# Nanobody variants against a Bacillaceae SCP2 domain-containing protein

The starting design is a nanobody whose three CDR loops rest on the C-terminal region of an SCP2 domain-containing protein from Bacillaceae. Every structure and binding outcome here comes from computation, not from experiment.

Target sequence: MQDKESVPRNKAYIDYRILRCTLMEQLAKSFIQELEQKQHVFQVLQNRRLTVHFHSEAEHLYLRIEDGRADVISPIECEMEIYGPKTTLTHLFQKKIKLRQLMKEQPIQIKGPFRSILLLETILYLGKN

Starting binder sequence: EVQLVESGGGVVQPGRSLRLSCAASGFTFSDYRMHWVRQAPGKGLEWIGNIFDESYRNYNPSLKSLVTISRDDSTNTLYLQMNSLRAEDTAIYYCARAEFYIYYGNPLLYIDSWGKGTLVTVSS

Numbering runs sequentially along each chain, without an antibody scheme. In CDR1, Asp31 pairs with target Arg48 and Arg115, while binder Arg33, Phe52 and Tyr56 gather around Phe114 on a target helix. CDR3 follows a target strand, its Tyr101 hydrogen-bonding backbone to backbone with target Ile110. Each round changes the template, the best binder so far.

## Round 1: Ile102Tyr

Binder Ile102, in CDR3, only grazes target Ile108 and Gln109. With tyrosine there, the design is predicted to bind far worse. The model finds no reliable pose, and the light original contacts do not explain why.

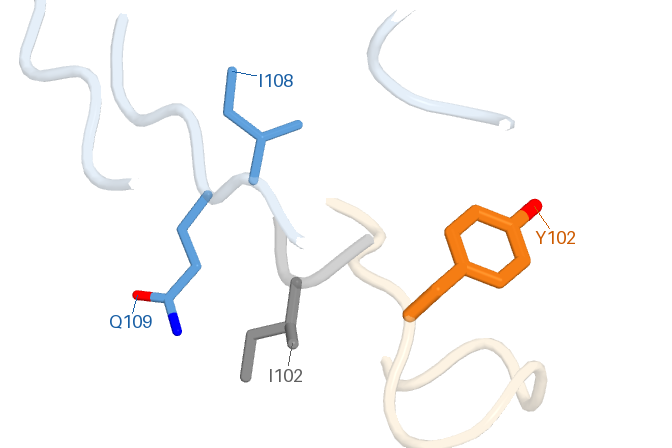
Ile102Tyr is overlaid on the template's pose near target Ile108 and Gln109, with the old side chain gray, the new one orange and target residues blue. Throughout, dashed lines are the polar contacts of just the one model drawn; the text follows the consensus of the predictions, so the two can differ.

## Round 2: Tyr56Phe

Tyr56, in CDR2, rests against target Phe114. Removing its hydroxyl is predicted to impair binding severely. The binder cannot be placed with confidence, which suggests that the ring alone is insufficient, although no specific contact accounts for the hydroxyl's role.

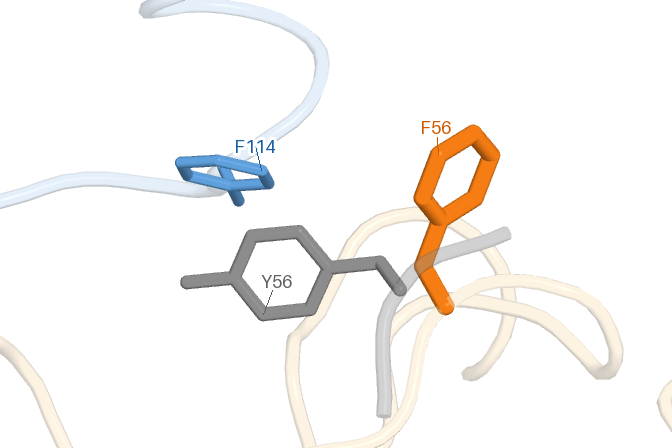
Tyr56Phe is overlaid on the template's pose beside target Phe114.

## Round 3: Tyr101Trp

Binder Tyr101 shares a backbone hydrogen bond with target Ile110. The tryptophan variant is far less likely to bind, by the model. No convincing pose emerges, perhaps because the larger ring cannot fit while the backbones stay paired.

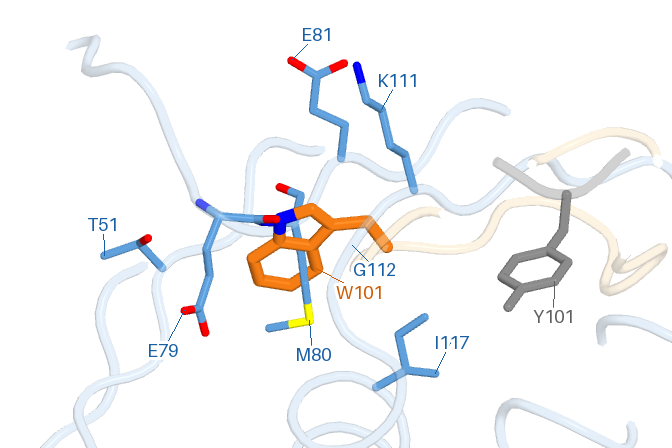
Tyr101Trp is laid onto the template's pose near target Met80, Lys111, Gly112 and Ile117.

## Round 4: Asp31Ile

Binder Asp31 forms salt bridges with target Arg48 and Arg115, and its backbone bonds to those of target Phe114 and Arg115. Isoleucine is predicted to be very harmful. The pose becomes uncertain, plausibly because a hydrocarbon side chain offers the arginines no countercharge.

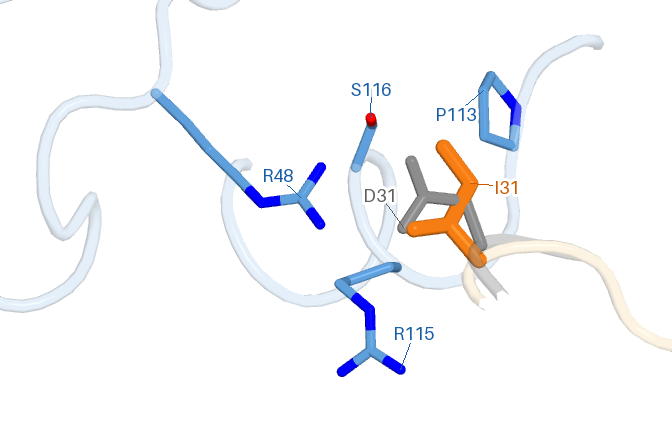
Asp31Ile is laid onto the template's pose among target Arg48, Pro113, Arg115 and Ser116.

## Round 5: Tyr101Lys

Lysine replaces binder Tyr101, the backbone partner of target Ile110. This variant is predicted to bind far worse and has no dependable pose. A flexible, charged chain may be a poor substitute for a ring near target Ile117 and the positive Lys111.

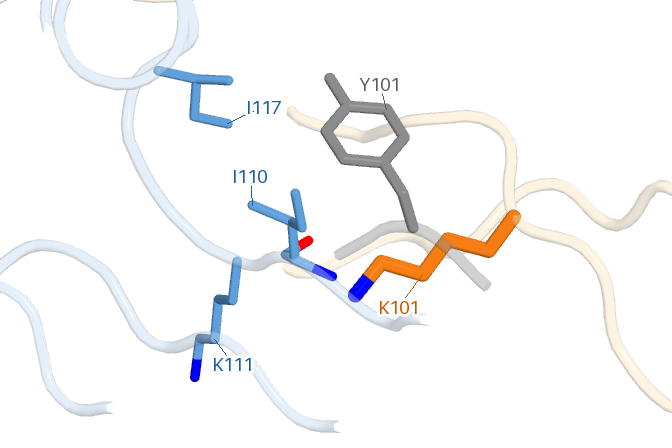
Tyr101Lys is superimposed on the template's pose by target Ile110, Lys111 and Ile117.

## Round 6: Asp31Leu

Leucine takes the place of binder Asp31, which pairs with target Arg48 and Arg115. The change is predicted to impair binding greatly, leaving the placement unresolved. Leucine branches much as aspartate does, so the missing charge is the likelier problem.

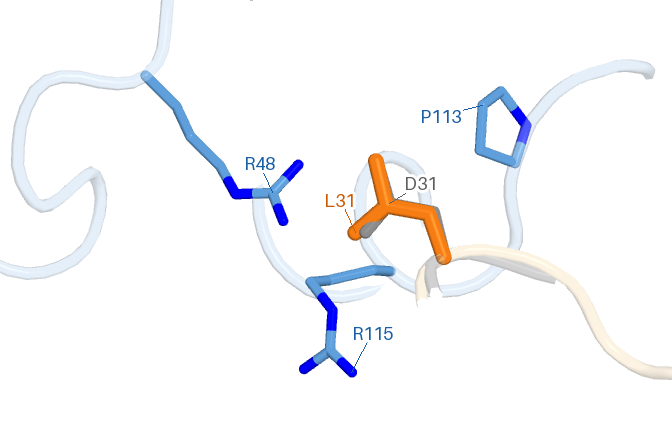
Asp31Leu is superimposed on the template's pose by target Arg48, Pro113 and Arg115.

## Round 7: Asp31Pro

Binder Asp31, which engages both the target arginines and the helix backbone, becomes proline. By the model, the design is far less likely to bind, and no credible pose appears. Beyond removing the charge, proline may bend CDR1 away from its hydrogen-bonding shape.

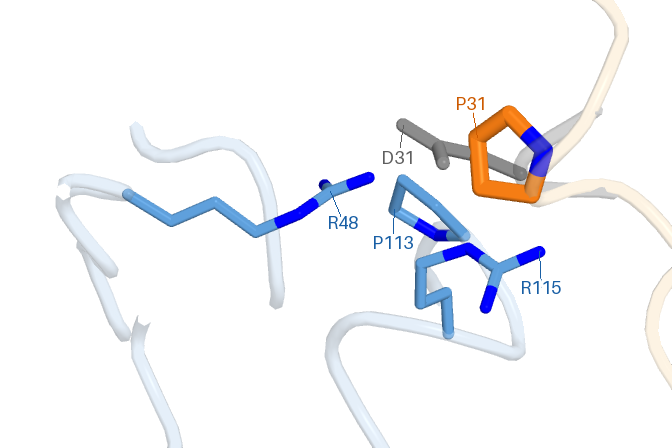
Asp31Pro is overlaid on the template's pose near target Arg48, Pro113 and Arg115.

## Round 8: Arg33Gln and Phe100His

Binder Arg33 leans on target Phe114, while binder Phe100 just brushes target Ile110 and Lys111. Glutamine and histidine together are predicted to be very harmful, so the starting design remains the template. No trustworthy pose results. Polar side chains may suit this largely hydrophobic patch poorly, but the two effects cannot be separated.

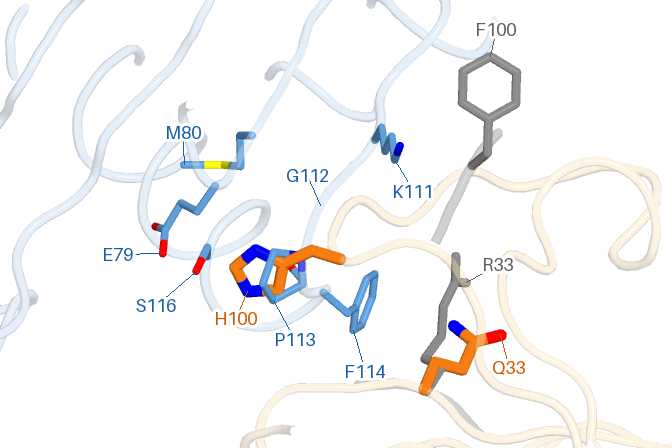
Arg33Gln and Phe100His are laid onto the template's pose near target Lys111, Gly112, Pro113 and Phe114.

## Round 9: Arg33Leu

Binder Arg33, against target Phe114, changes to leucine. The variant is predicted to bind better and becomes the template.

Leu33 keeps that contact. Binder Phe52 now reaches target Leu118, and binder Tyr101 settles against target Phe114 and Ile117. A compact, uncharged side chain probably lets the hydrophobic cluster close more snugly around the target's ring.

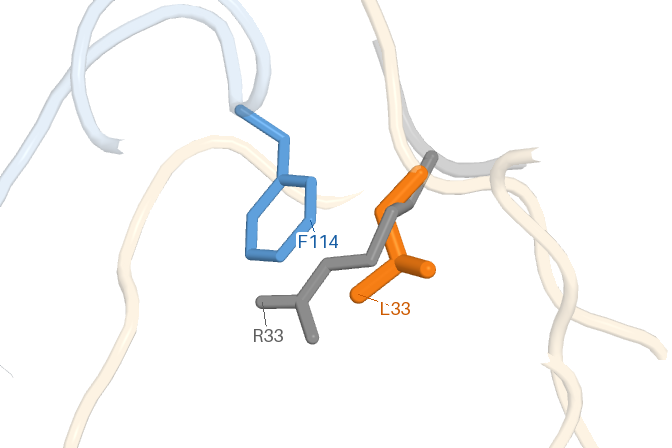
Arg33Leu is shown beside target Phe114.

## Round 10: Ser30Gly and Tyr101Ile

Binder Ser30 makes a backbone hydrogen bond to target Arg115. Binder Tyr101 bonds to target Ile110 and touches Phe114 and Ile117. The paired changes are predicted to impair binding and are dropped.

Both hydrogen bonds survive, but Ile101 lies along target Gln109, Ile110 and Lys111 instead of reaching the helix, and binder Glu99 loses its packing against target Gly112. Lost helix contact could be responsible, as could a looser CDR1 with glycine.

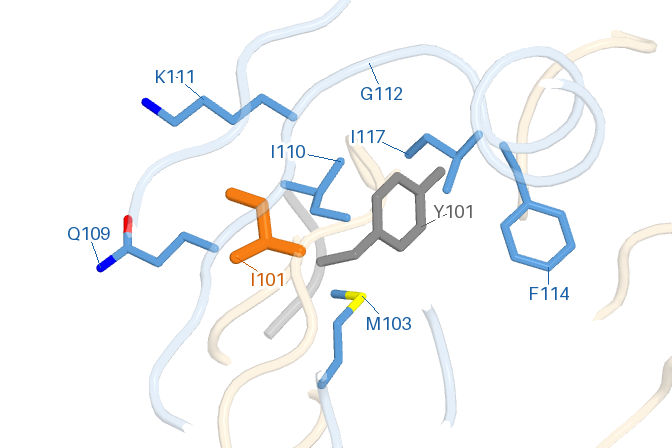
Tyr101Ile is shown with target Gln109, Ile110, Lys111, Phe114 and Ile117.

## Round 11: Tyr32Phe and Ile102Tyr

Binder Tyr32 sits on target Pro113, and binder Ile102 now rests on target Gln109. Together the changes are predicted to improve binding, and both enter the template.

Each new ring keeps its predecessor's partner. Binder Tyr101 gains target Met103 and Ile110, while binder Tyr103 trades target Lys104 for Gln106. Ile102Tyr alone is predicted to be very harmful in round 1, so its effect seems to depend on context, whether Leu33, Phe32 or both. Neither change can be credited separately.

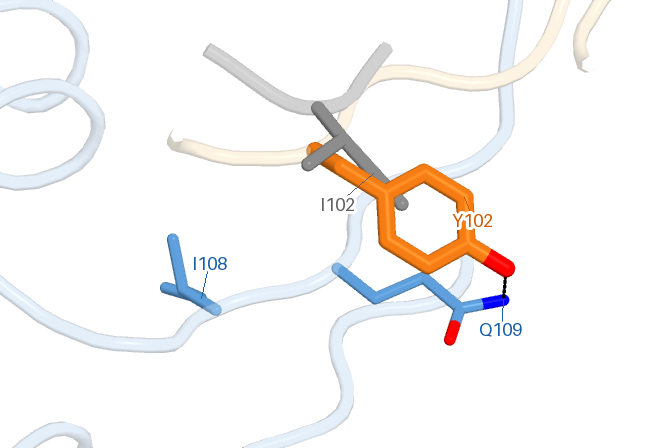
Ile102Tyr is shown beside target Ile108 and Gln109.

## Round 12: Leu33Met

Methionine replaces binder Leu33 against target Phe114. The design is predicted to bind far worse.

Met33 still touches that ring, but the binder shifts. Its Glu99 gains a salt bridge to target Lys111 and loses a backbone bond to Gly112. Its Phe100 moves from target Lys111 to Met103 and Phe114, and its Tyr101 leaves target Met103. Leucine's branched shape appears to matter as well as its hydrophobicity.

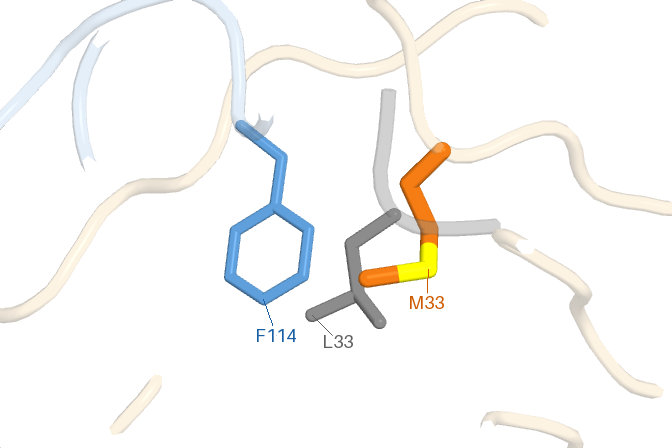
Leu33Met is shown against target Phe114.

## Round 13: Tyr101Leu

Binder Tyr101 touches target Met103, Ile110, Phe114 and Ile117. Leucine here is predicted to be very harmful.

Leu101 contacts only target Lys111 and lacks the backbone bond to Ile110. The pose moves, with binder Phe100 taking up target Met103, Gly112 and Phe114. Binder Glu99 loses its bond to target Gly112, and binder Tyr102 leaves target Gln109. The tyrosine probably holds CDR3 in register along the strand.

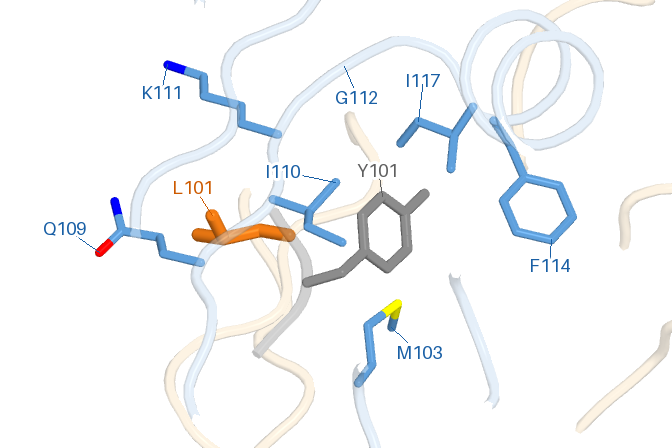
Tyr101Leu is shown with target Met103, Ile110, Lys111, Phe114 and Ile117.

## Round 14: Tyr103Val

Binder Tyr103 covers target Met103, Gln106 and Pro107 and pairs with the backbone of Ile108. Valine is predicted to impair binding sharply.

Val103 touches only target Gln109, without the backbone bond. Binder Tyr104 picks up target Pro107, but binder Tyr101 loses packing against target Met103 and Ile110. Valine seems too short to secure this end of CDR3 on the target loop.

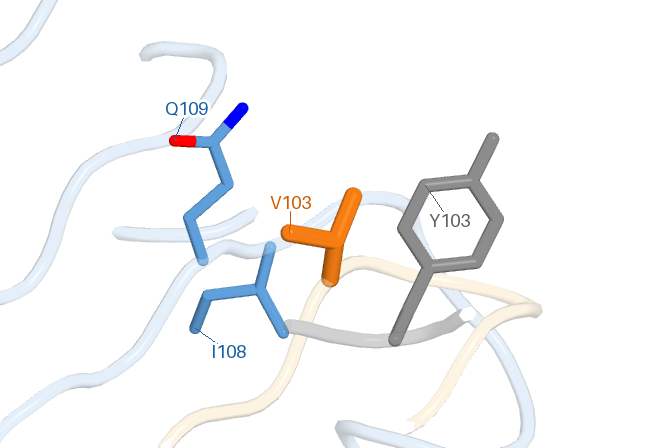
Tyr103Val is shown near target Ile108 and Gln109, with the old binder laid onto the new pose.

## Round 15: Tyr110Ser

Binder Tyr110, late in CDR3, has no lasting contact with the target. Serine is predicted to be helpful and is carried forward.

Ser110 makes no consistent contact either. Binder Tyr103 gains target Lys104 and Glu105 while leaving Met103, and binder Tyr101 loses its packing against target Ile110. Removing a bulky ring may let CDR3 settle differently, though the contacts offer no direct explanation.

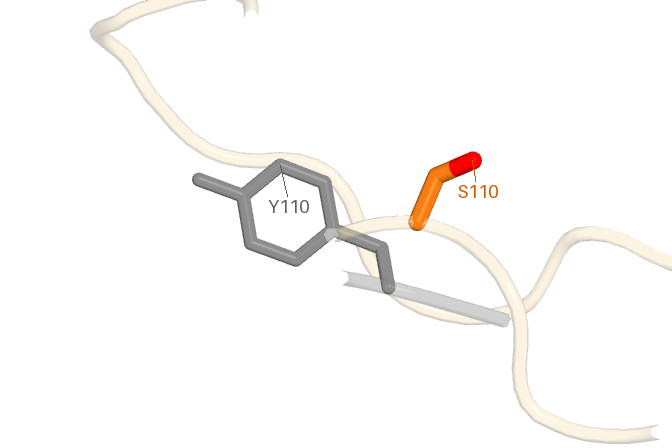
Tyr110Ser is shown with no target residue near enough to draw.

## Round 16: Tyr101Trp

In this template, binder Tyr101 lies against target Met103, Phe114 and Ile117 and bonds to the Ile110 backbone. With tryptophan, the design is far less likely to bind, by the model. As in round 3, no reliable pose emerges, consistent with a site that fits tyrosine but not the broader indole.

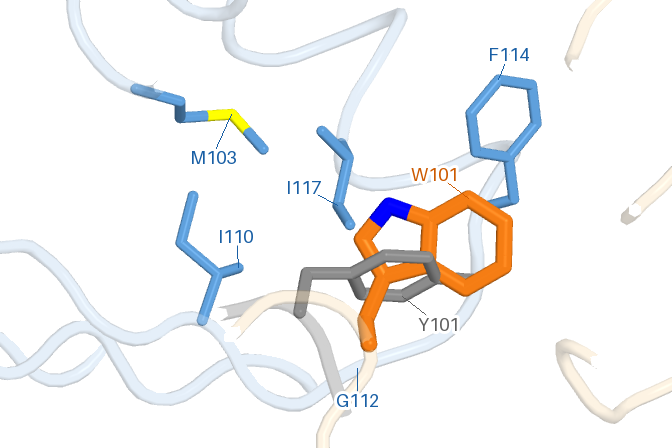
Tyr101Trp is shown among target Met103, Ile110, Gly112, Phe114 and Ile117.

## The final design: Tyr32Phe, Arg33Leu, Ile102Tyr and Tyr110Ser

The round 15 template is the best of the series. It is predicted to bind far better than the starting design, with a confidently modelled interface.

Final binder sequence: EVQLVESGGGVVQPGRSLRLSCAASGFTFSDFLMHWVRQAPGKGLEWIGNIFDESYRNYNPSLKSLVTISRDDSTNTLYLQMNSLRAEDTAIYYCARAEFYYYYGNPLLSIDSWGKGTLVTVSS

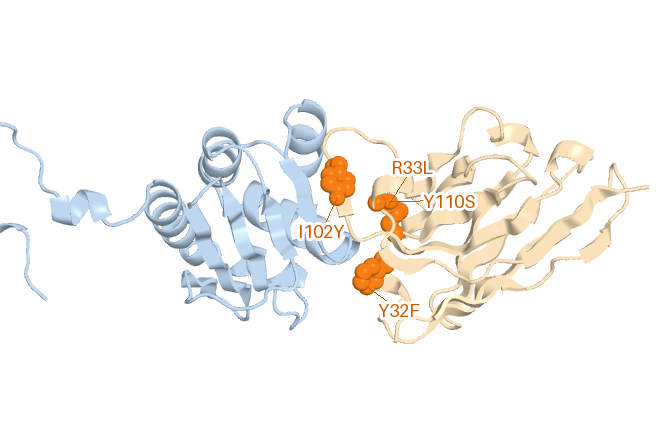
The final complex shows the target in pale blue and the binder in pale orange, with side chains that differ from the start as orange spheres.

## What the target wants from a binder

The predictions favor a hydrophobic collar around target Phe114, built from binder Leu33, Phe52, Tyr56 and Tyr101, beside an acidic Asp31 that meets target Arg48 and Arg115. In CDR3, they favor Tyr101 and Tyr103, whose backbones pair with target Ile110 and Ile108 while their rings reach the neighboring helices and loop. Binder Phe32 and Tyr102 are favored as a pair alongside Leu33, and serine is preferred to tyrosine at binder position 110.

On the binder, the predictions argue against nonpolar residues at 31, arginine or methionine in place of Leu33, removing the Tyr56 hydroxyl, and shortening Tyr103 to valine. Every design that replaces Tyr101, whether with a larger, aliphatic or charged residue, is predicted to bind worse.